Side-chain changes in a minibinder against a Bacteroidota phosphoesterase

The binder covered a stretch of the phosphoesterase's surface made of loops and neighbouring strands. Its second and fourth helices lay against the loops, and its fifth ran on along the strands.

Target sequence: MKIGLLSDTHNYLDDSILDALKGVDEIWHAGDIGSLRIADQLKLAAPLRVVYGNIDDHQVRTEWPEYEVIDIDGNRFLMIHIAGRVGSYNPRVRALIKEFQPGFLICGHSHILKVQFDKRFNLLYVNPGAVGQHGFHVVRTLITFDILEGKVTNMKAVELGRRGR

Starting binder, 89 residues: QKEEEELKREWTEEESISFFDQALDQIYEFSKDPKLSKEFISLAKKVKTKGEAEAYINLFKKKINLPDLEKEHIKKQAKNIEESYKKAQ

Modelled complex:
């Protein structure tokens, strides 16, 4: 099973994003999607999971949840847009980690690509960076990974090009 | 006309904080230099309009060569990603 993980489209979608998502079984969007239009376009490529972010309006927030807990093949993912820093998660996220005991925490917001094991909370922190044109980032990124025989494997950072090009 | 007015409109504190928060996170993460973070915060407090904010951010990014720091960060993440997810399992 192949997952395409992206975040922070901010109402922007292009062929480089869609090409990177070609052949995935599911698309996971970690928030700041921008509009339902972007969600509709992503759904044409694969089944879509979205959490809303801080820039998302009422329409997006009505359609999609604040967070999602995803159980696949013995792996539990918590996806939420704003988490805080590795090892220093905000109170909301700390409560969700305690309740759900996820092996993976997926977030966005910072536009910073980062994959790091958090020994304090015994989970993998995953931020795919940003694919959009809005923000302070220069390089646009997303993550693809496989779930195979109960394991997350073949995780790759995919560089899409520079912001503003 | 509307775009020029928005660039000159005085920001609320909340608008300023939200706009600069992402840039501050990236300066901290990519530079690892608290002096640069403090300098950025000090100057960001003086900004009252979107036009000033855009100008300030562009000058600061150029001053510290943030694009190159970001590229090095991404290179390190891509190189180490396999080790990271294997530790989780």
């Amino acid at each position: 099973m192949k997952i395409g993980l992206l975040s922070d489209t901010h109402n922007y979608l292009d062929d480089s994003i869609l090409d990177a998502l070609k052949g995935v079984d599911e698309i996971w969007h970690a928030g700041d999607i921008g509009s339902l239009r972007i969600a509709d376009q992503l759904k044409l490529a694969a089944p879509l999971r979205v959490v809303y972010g801080n820039i998302d309006d009422h329409q997006v927030r009505t359609e999609w949840p604040e967070y999602e807990v995803i159980d696949i093949d013995g792996n539990r993912f918590l996806m939420i847009h704003i988490a805080g820093r590795v090892g220093s998660y905000n109170p909301r996220v700390r409560a969700l980690i305690k309740e759900f005991q996820p092996g993976f925490l997926i977030c966005g917001h910072s536009h910073i690509l980062k994959v790091q094991f958090d020994k304090r909370f015994n989970l993998l922190y995953v931020n795919p960076g940003a694919v959009g044109q809005h923000g302070f980032h220069v390089v646009r990124t997303l993550i693809t990974f496989d779930i195979l025989e109960g394991k997350v494997t073949n995780m790759k950072a995919v560089e899409l090009g520079r912001r503003g090009r | 006309q509307k775009e020029e007015e928005e660039l000159k409109r005085e920001w609320t504190e909340e608008e300023s904080i939200s706009f600069f928060d992402q840039a501050l996170d990236q300066i901290y993460e990519f530079s690892k230099d608290p002096k640069l973070s403090k300098e950025f915060i000090s100057l960001a407090k003086k900004v009252k309009t979107k036009g000033e904010a855009e100008a300030y951010i562009n000058l600061f990014k150029k001053k510290i060569n943030l694009p190159d720091l970001e590229k090095e960060h991404i290179k390190k993440q891509a190189k180490n990603i396999e080790e990271s997810y294997k530790k989780a399992q």

Every structure and binding outcome here was computed, and nothing was measured. Each variant was compared with the parent, the best design up to that point.

1. Q26F+E70A. Q26, in helix 2, lay against target I112 and F136. E70, in helix 5, touched target H137 and hydrogen-bonded to the backbone of V138 and V139. The pair was a predicted gain for binding and became the parent. F26 extended its reach to target H111 and H137, while A70 only grazed the valines. Added aromatic packing or removal of a partly buried charge may have helped, but the two were not separated.

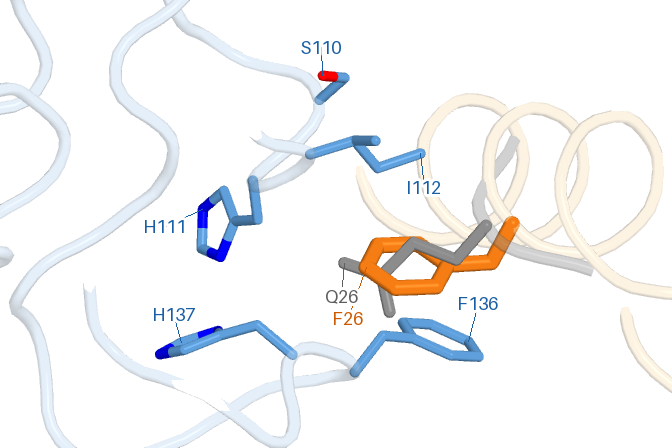
Q26F beside target H111, I112, F136 and H137, with the old side chain gray, the new one orange and target residues blue. Only one of the repeated predictions is pictured each time, with dashes for its possible hydrogen bonds; some don't hold up in repeat predictions, and the text doesn't count them.

2. Y28Q+Q77Y. Y28, in helix 2, rested on target R85. Q77, in helix 5, touched target L113 and K114 and hydrogen-bonded to the V115 backbone. Introduced into the parent, these changes produced a predicted loss in binding and were dropped. Q28 hydrogen-bonded to target R85, and Y77 lay on K114 and V115 without the backbone bond. Losing an amide suited to that strand was a plausible cost, though either change could have been responsible.

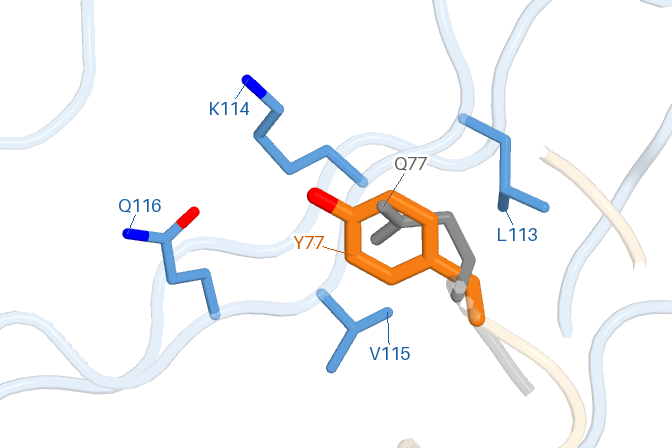
Q77Y with target L113, K114, V115 and Q116.

3. Y56F+I81F. Y56, in helix 4, touched target F136, and I81, in helix 5, touched target V115, M155 and A157. The variant was modelled to be about as good a binder as the parent, which was kept. F56 held its contact, suggesting that the hydroxyl was dispensable. F81 also reached target L113, I143 and K156, with no net benefit.

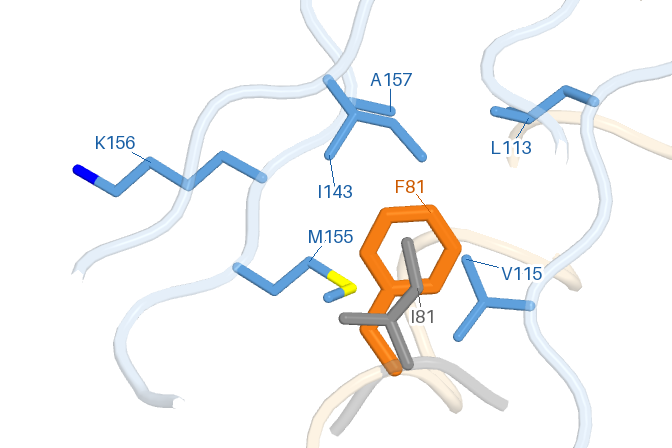
I81F among target L113, V115, I143, M155, K156 and A157.

4. L24E+Q89E. L24, in helix 2, only brushed target R85. The terminal Q89 lay on target K151 and V152 and hydrogen-bonded to the latter's backbone. The model suggested that the pair did not affect recognition of the target, and the parent stayed. E24 formed no salt bridge and E89 had no lasting contact, so both positions seemed peripheral.

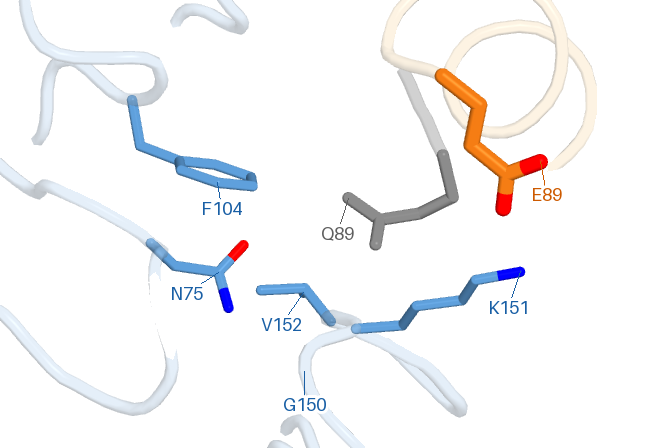
Q89E near target F104, K151 and V152.

5. A70L. The parent's A70 made only glancing contact with target V138 and V139. The change was a predicted loss for binding and was discarded. L70 settled against target H137 and V138, while binder L66 lost its contact with V138. The branched side chain may have disturbed its neighbour's packing.

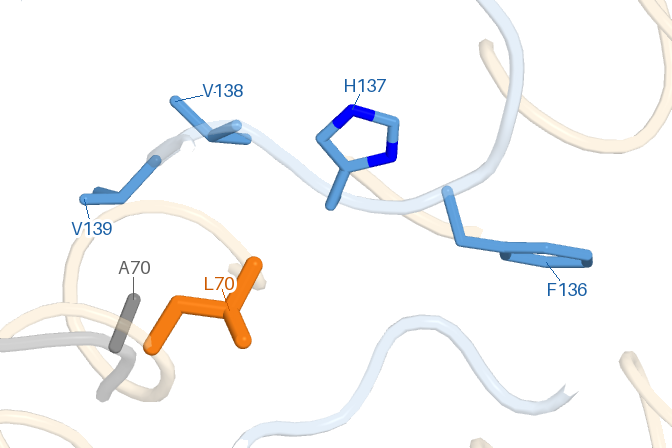
A70L beside target H137, V138 and V139.

6. Q22P+H73W. Q22, in helix 2, touched target F136 and hydrogen-bonded to H111 and the H109 backbone. H73, in helix 5, touched target I112 and hydrogen-bonded to the L113 backbone. Together the changes produced a large loss in predicted binding and were dropped. The binder could not be placed reliably, so no new contacts could be read. Proline disrupts helices and tryptophan is much bulkier than histidine, so either could have unsettled the interface.

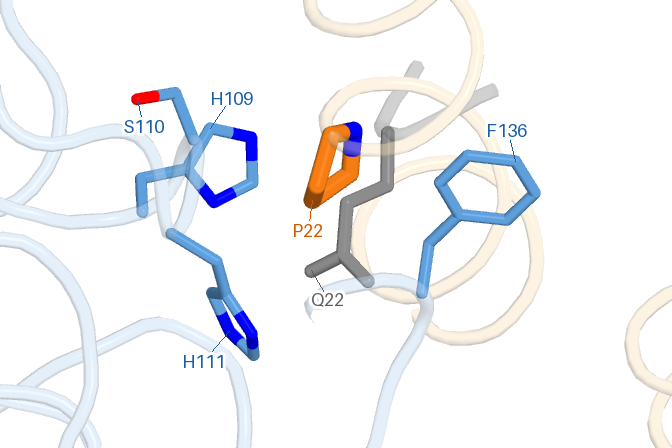
Q22P with target H109, S110, H111 and F136.

7. E29Q. E29, in helix 2, lay on target I112 and formed a salt bridge with K114. This variant was a better predicted binder than the parent and replaced it. Q29 kept the I112 contact and hydrogen-bonded to target K114. A neutral amide probably cost less to strip of water beside the isoleucine. Binder S84 regained a bond to the target V115 backbone, but it had also done so in unimproved variants.

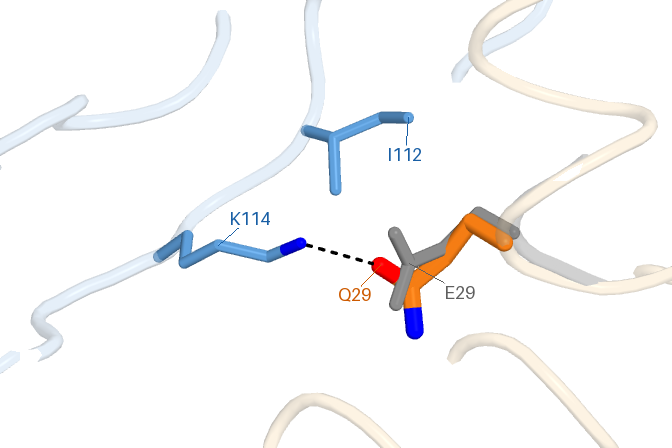
E29Q next to target I112 and K114.

8. Y85L. Y85, late in helix 5, covered target V152, T153 and M155 and hydrogen-bonded to the N154 backbone. The model suggested that the change left recognition about the same, and it was not adopted. L85 touched target F104, V152 and T153. Its nonpolar packing may have made up for the missing hydrogen bond.

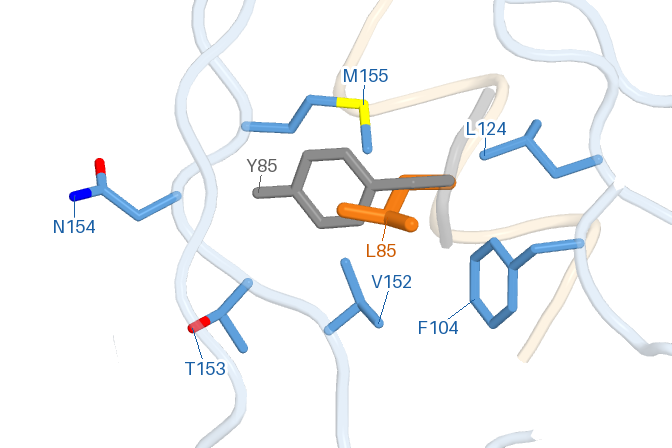
Y85L among target F104, V152, T153, N154 and M155.

9. A23T+F26V. Both helix 2 residues touched target F136, and F26 also covered H111, I112 and H137. The pair was a large predicted loss for binding and was discarded. T23 and V26 each touched only target F136. Valine was probably too short to span the two loops, and both new residues were beta-branched, which helices tolerate poorly. Their shares of the loss were unresolved.

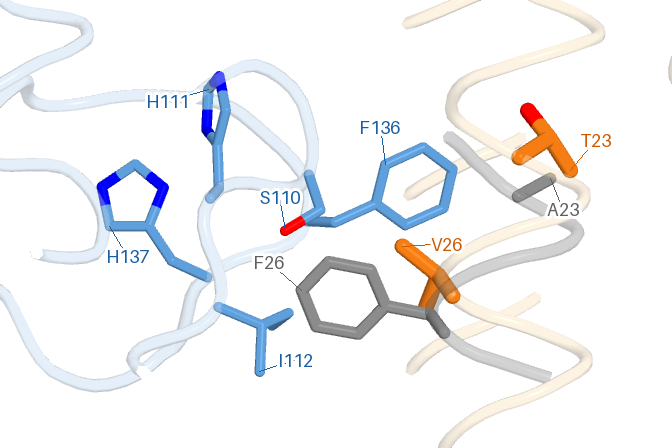
F26V and A23T with target H111, I112, F136 and H137.

10. F26Q+A78K. F26 lay across target H111, I112, F136 and H137, while A78, in helix 5, had no consistent partner. Introduced into the parent, the pair produced a predicted gain in binding and was carried forward. The restored Q26 touched target I112 and F136 and hydrogen-bonded to the S110 backbone. K78 formed a salt bridge with target E159. Either new polar interaction could have contributed, and an aromatic ring at 26 was evidently not required.

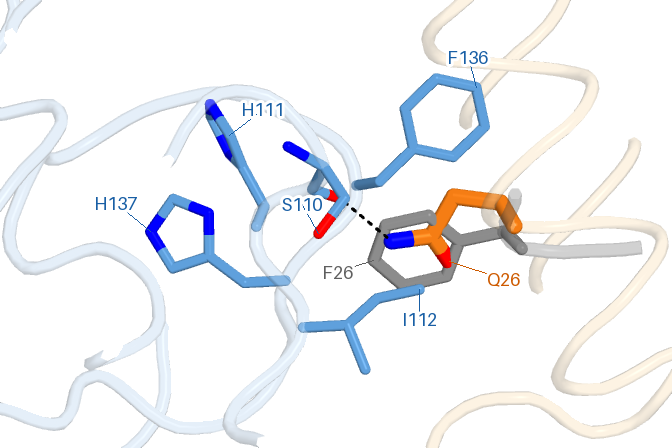
F26Q beside target S110, H111, I112, F136 and H137.

11. F60M+Y85V. F60, in helix 4, leaned on target F136, and Y85 covered target V152, T153 and M155 while bonding to the N154 backbone. The variant was predicted to bind about as well as the parent, which remained. M60 still reached target F136, and V85 touched V152 and M155. Aliphatic side chains appeared adequate at both sites.

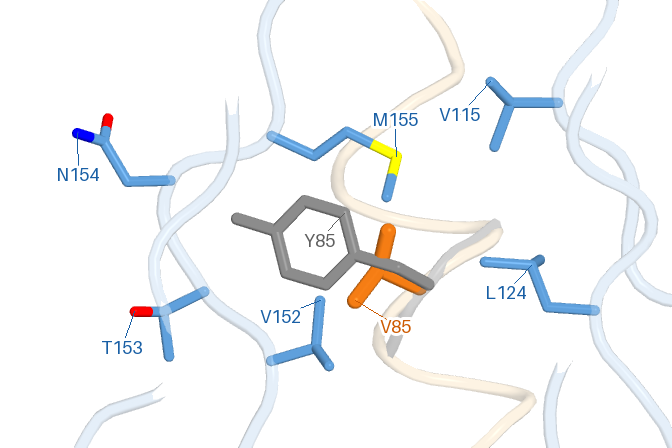
Y85V near target V152, T153, N154 and M155.

12. F19M+F60L. F19, in helix 2, and F60, in helix 4, both pressed on target F136. The model suggested that the pair greatly hindered recognition, and it was dropped. M19 touched target H134 and F136, L60 lost regular contact, and binder Q22 lost its bond to the target H109 backbone. Removing two rings at once probably loosened the enclosure around F136.

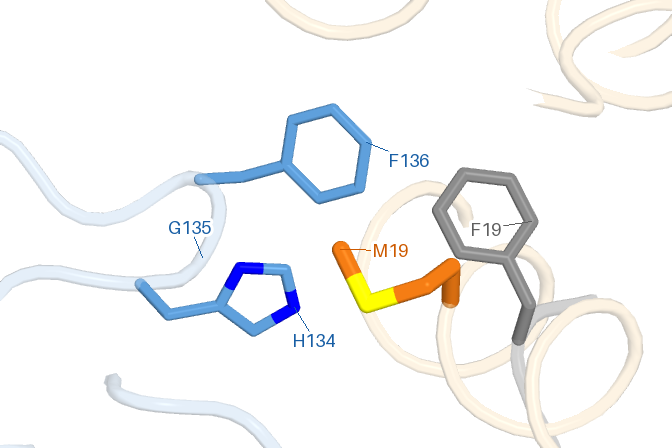
F19M with target H134, G135 and F136.

13. S18T+Y28F. In helix 2, S18 hydrogen-bonded to target N54 and Y28 rested on target R85. The pair was computed to be roughly binding-neutral and was not kept. T18 touched target N54 without the hydrogen bond, and F28 stayed on the arginine. Neither that bond nor the tyrosine hydroxyl seemed essential.

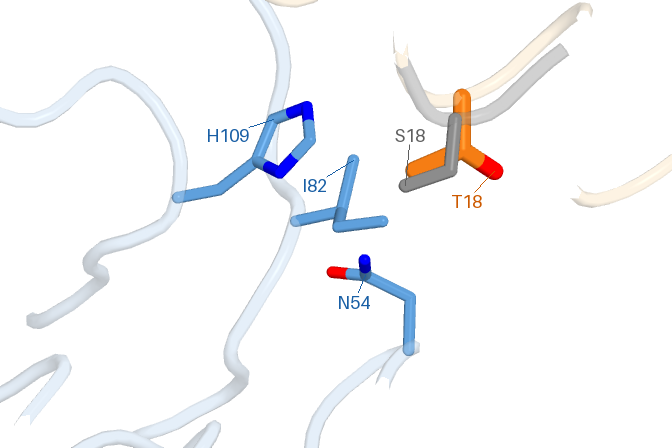
S18T near target N54, I82 and H109.

14. Y56S. The ring of Y56 sat against target F136. On its own, the change produced a large loss in predicted binding and was discarded. S56 made no lasting contact, binder F19 lost target F136, and binder S18 left target N54. Other binder residues met F136 instead, suggesting a rearranged interface. Since phenylalanine had been tolerated in variant 3, the ring's bulk was probably what mattered.

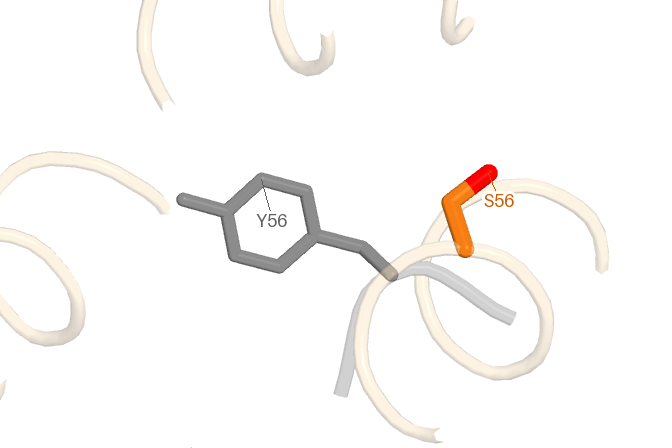
Y56S, with the old binder superimposed on the new pose and no target residue near enough to draw.

15. A70Y. In this parent, A70 touched target V138. The variant was modelled to be about as good a binder as the parent and was not adopted. Y70 lay along target H137, V138 and V139 and hydrogen-bonded to the H111 backbone, while binder P67 lost V138. These effects may have cancelled. Size alone therefore seemed unlikely to explain leucine's earlier cost.

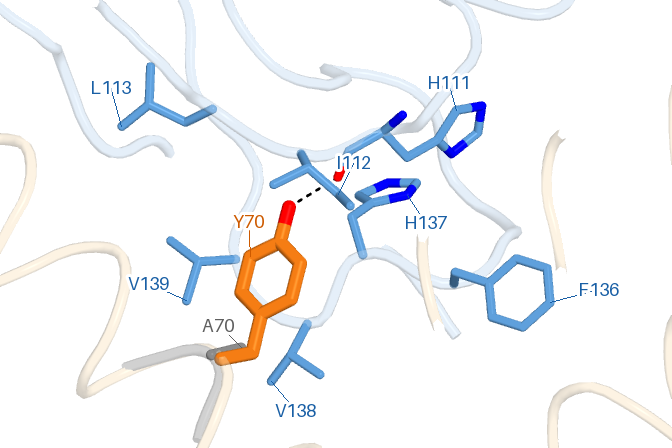
A70Y among target H111, H137, V138 and V139.

16. L66F+K87E. Near opposite ends of helix 5, L66 touched target V138 and K87 lay on target F117. The model suggested that the pair hindered recognition, and the parent was kept. Neither new residue held a target contact. The ring may have fitted poorly beside the valine, and glutamate suits an aromatic face less well than lysine does, but the effects were not separated.

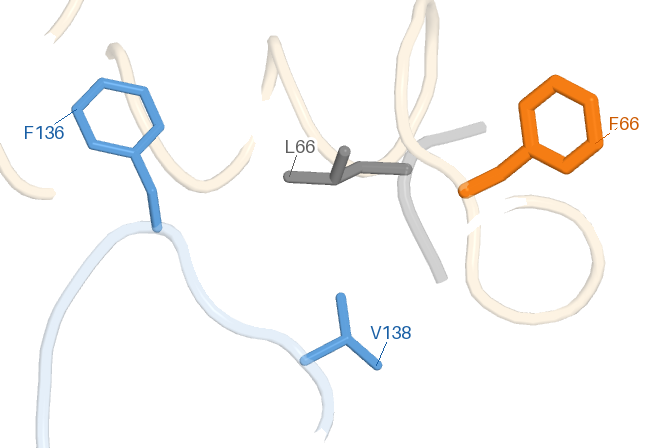
L66F with target F136 and V138.

17. F60L+Y85F. F60 touched target F136, and Y85 covered target V152, T153 and M155, with its bond to the N154 backbone. The pair was a predicted loss for binding and was dropped. L60 kept its contact this time. F85 touched only target V152 and M155, and binder S84 came away from target V115, suggesting that the end of helix 5 had shifted.

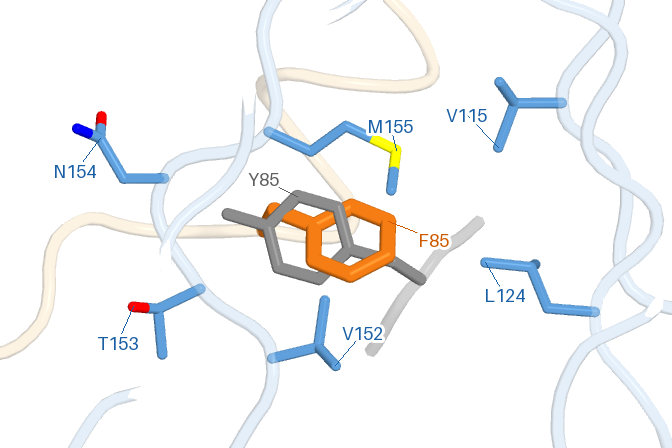
Y85F near target V115, V152, N154 and M155, with the old binder superimposed on the new pose.

18. Y85F. The same tyrosine, lying on target V152, T153 and M155 and bonded to N154, was changed alone. This produced a predicted loss in binding, so the parent stayed. F85 touched target L124, V152 and M155, and binder S84 again left target V115. This change could thus account for variant 17 without F60L. Leucine and valine had also given up the N154 bond without net cost, so the likelier problem was a rigid ring that, lacking its polar anchor, displaced the helix.

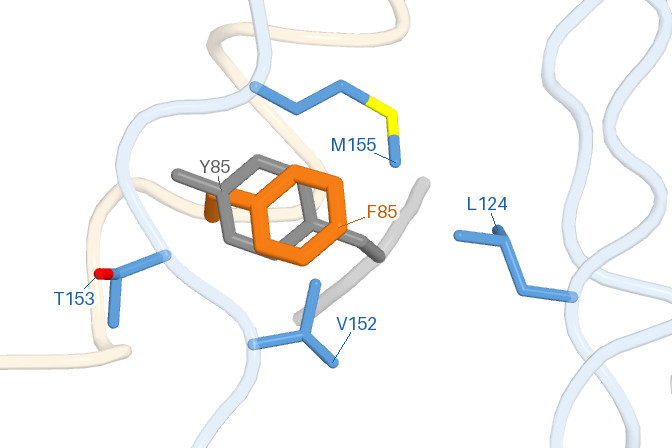
Y85F with target L124, V152, T153 and M155, the old binder superimposed on the new pose.

The best design was variant 10, which differed from the start by E29Q+E70A+A78K. It was predicted to bind far better than the starting binder, and its interface was modelled with confidence.

Final binder: QKEEEELKREWTEEESISFFDQALDQIYQFSKDPKLSKEFISLAKKVKTKGEAEAYINLFKKKINLPDLAKEHIKKQKKNIEESYKKAQ

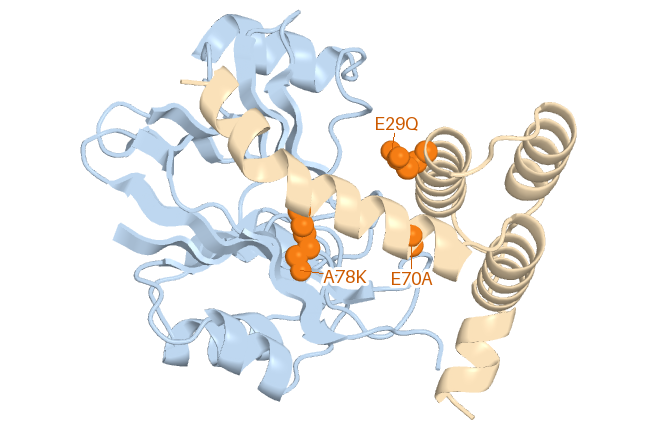
The final complex, with the target pale blue, the binder pale orange and side chains that differ from the start as orange spheres.

The predictions favored a binder that enclosed target F136 with large nonpolar side chains at 19, 56 and 60. The evidence for a ring was clearest at 56, while methionine was tolerated at 60. Beside target I112 they favored neutral glutamine over glutamate at 29, and glutamine or phenylalanine at 26. The best design also bonded to the target backbone through Q22, H73, Q77 and S84, and paired K78 with target E159, though none of these was tested alone. Alanine sufficed at 70, and position 85 accepted tyrosine, leucine or, in a paired change, valine.

The single changes that the predictions disfavored were serine at 56, leucine at 70 and phenylalanine at 85. The pairs Q22P+H73W, A23T+F26V and F19M+F60L carried large predicted costs, and Y28Q+Q77Y and L66F+K87E more moderate ones. Extra contacts from bulkier residues at 70 or 81 brought no predicted gain.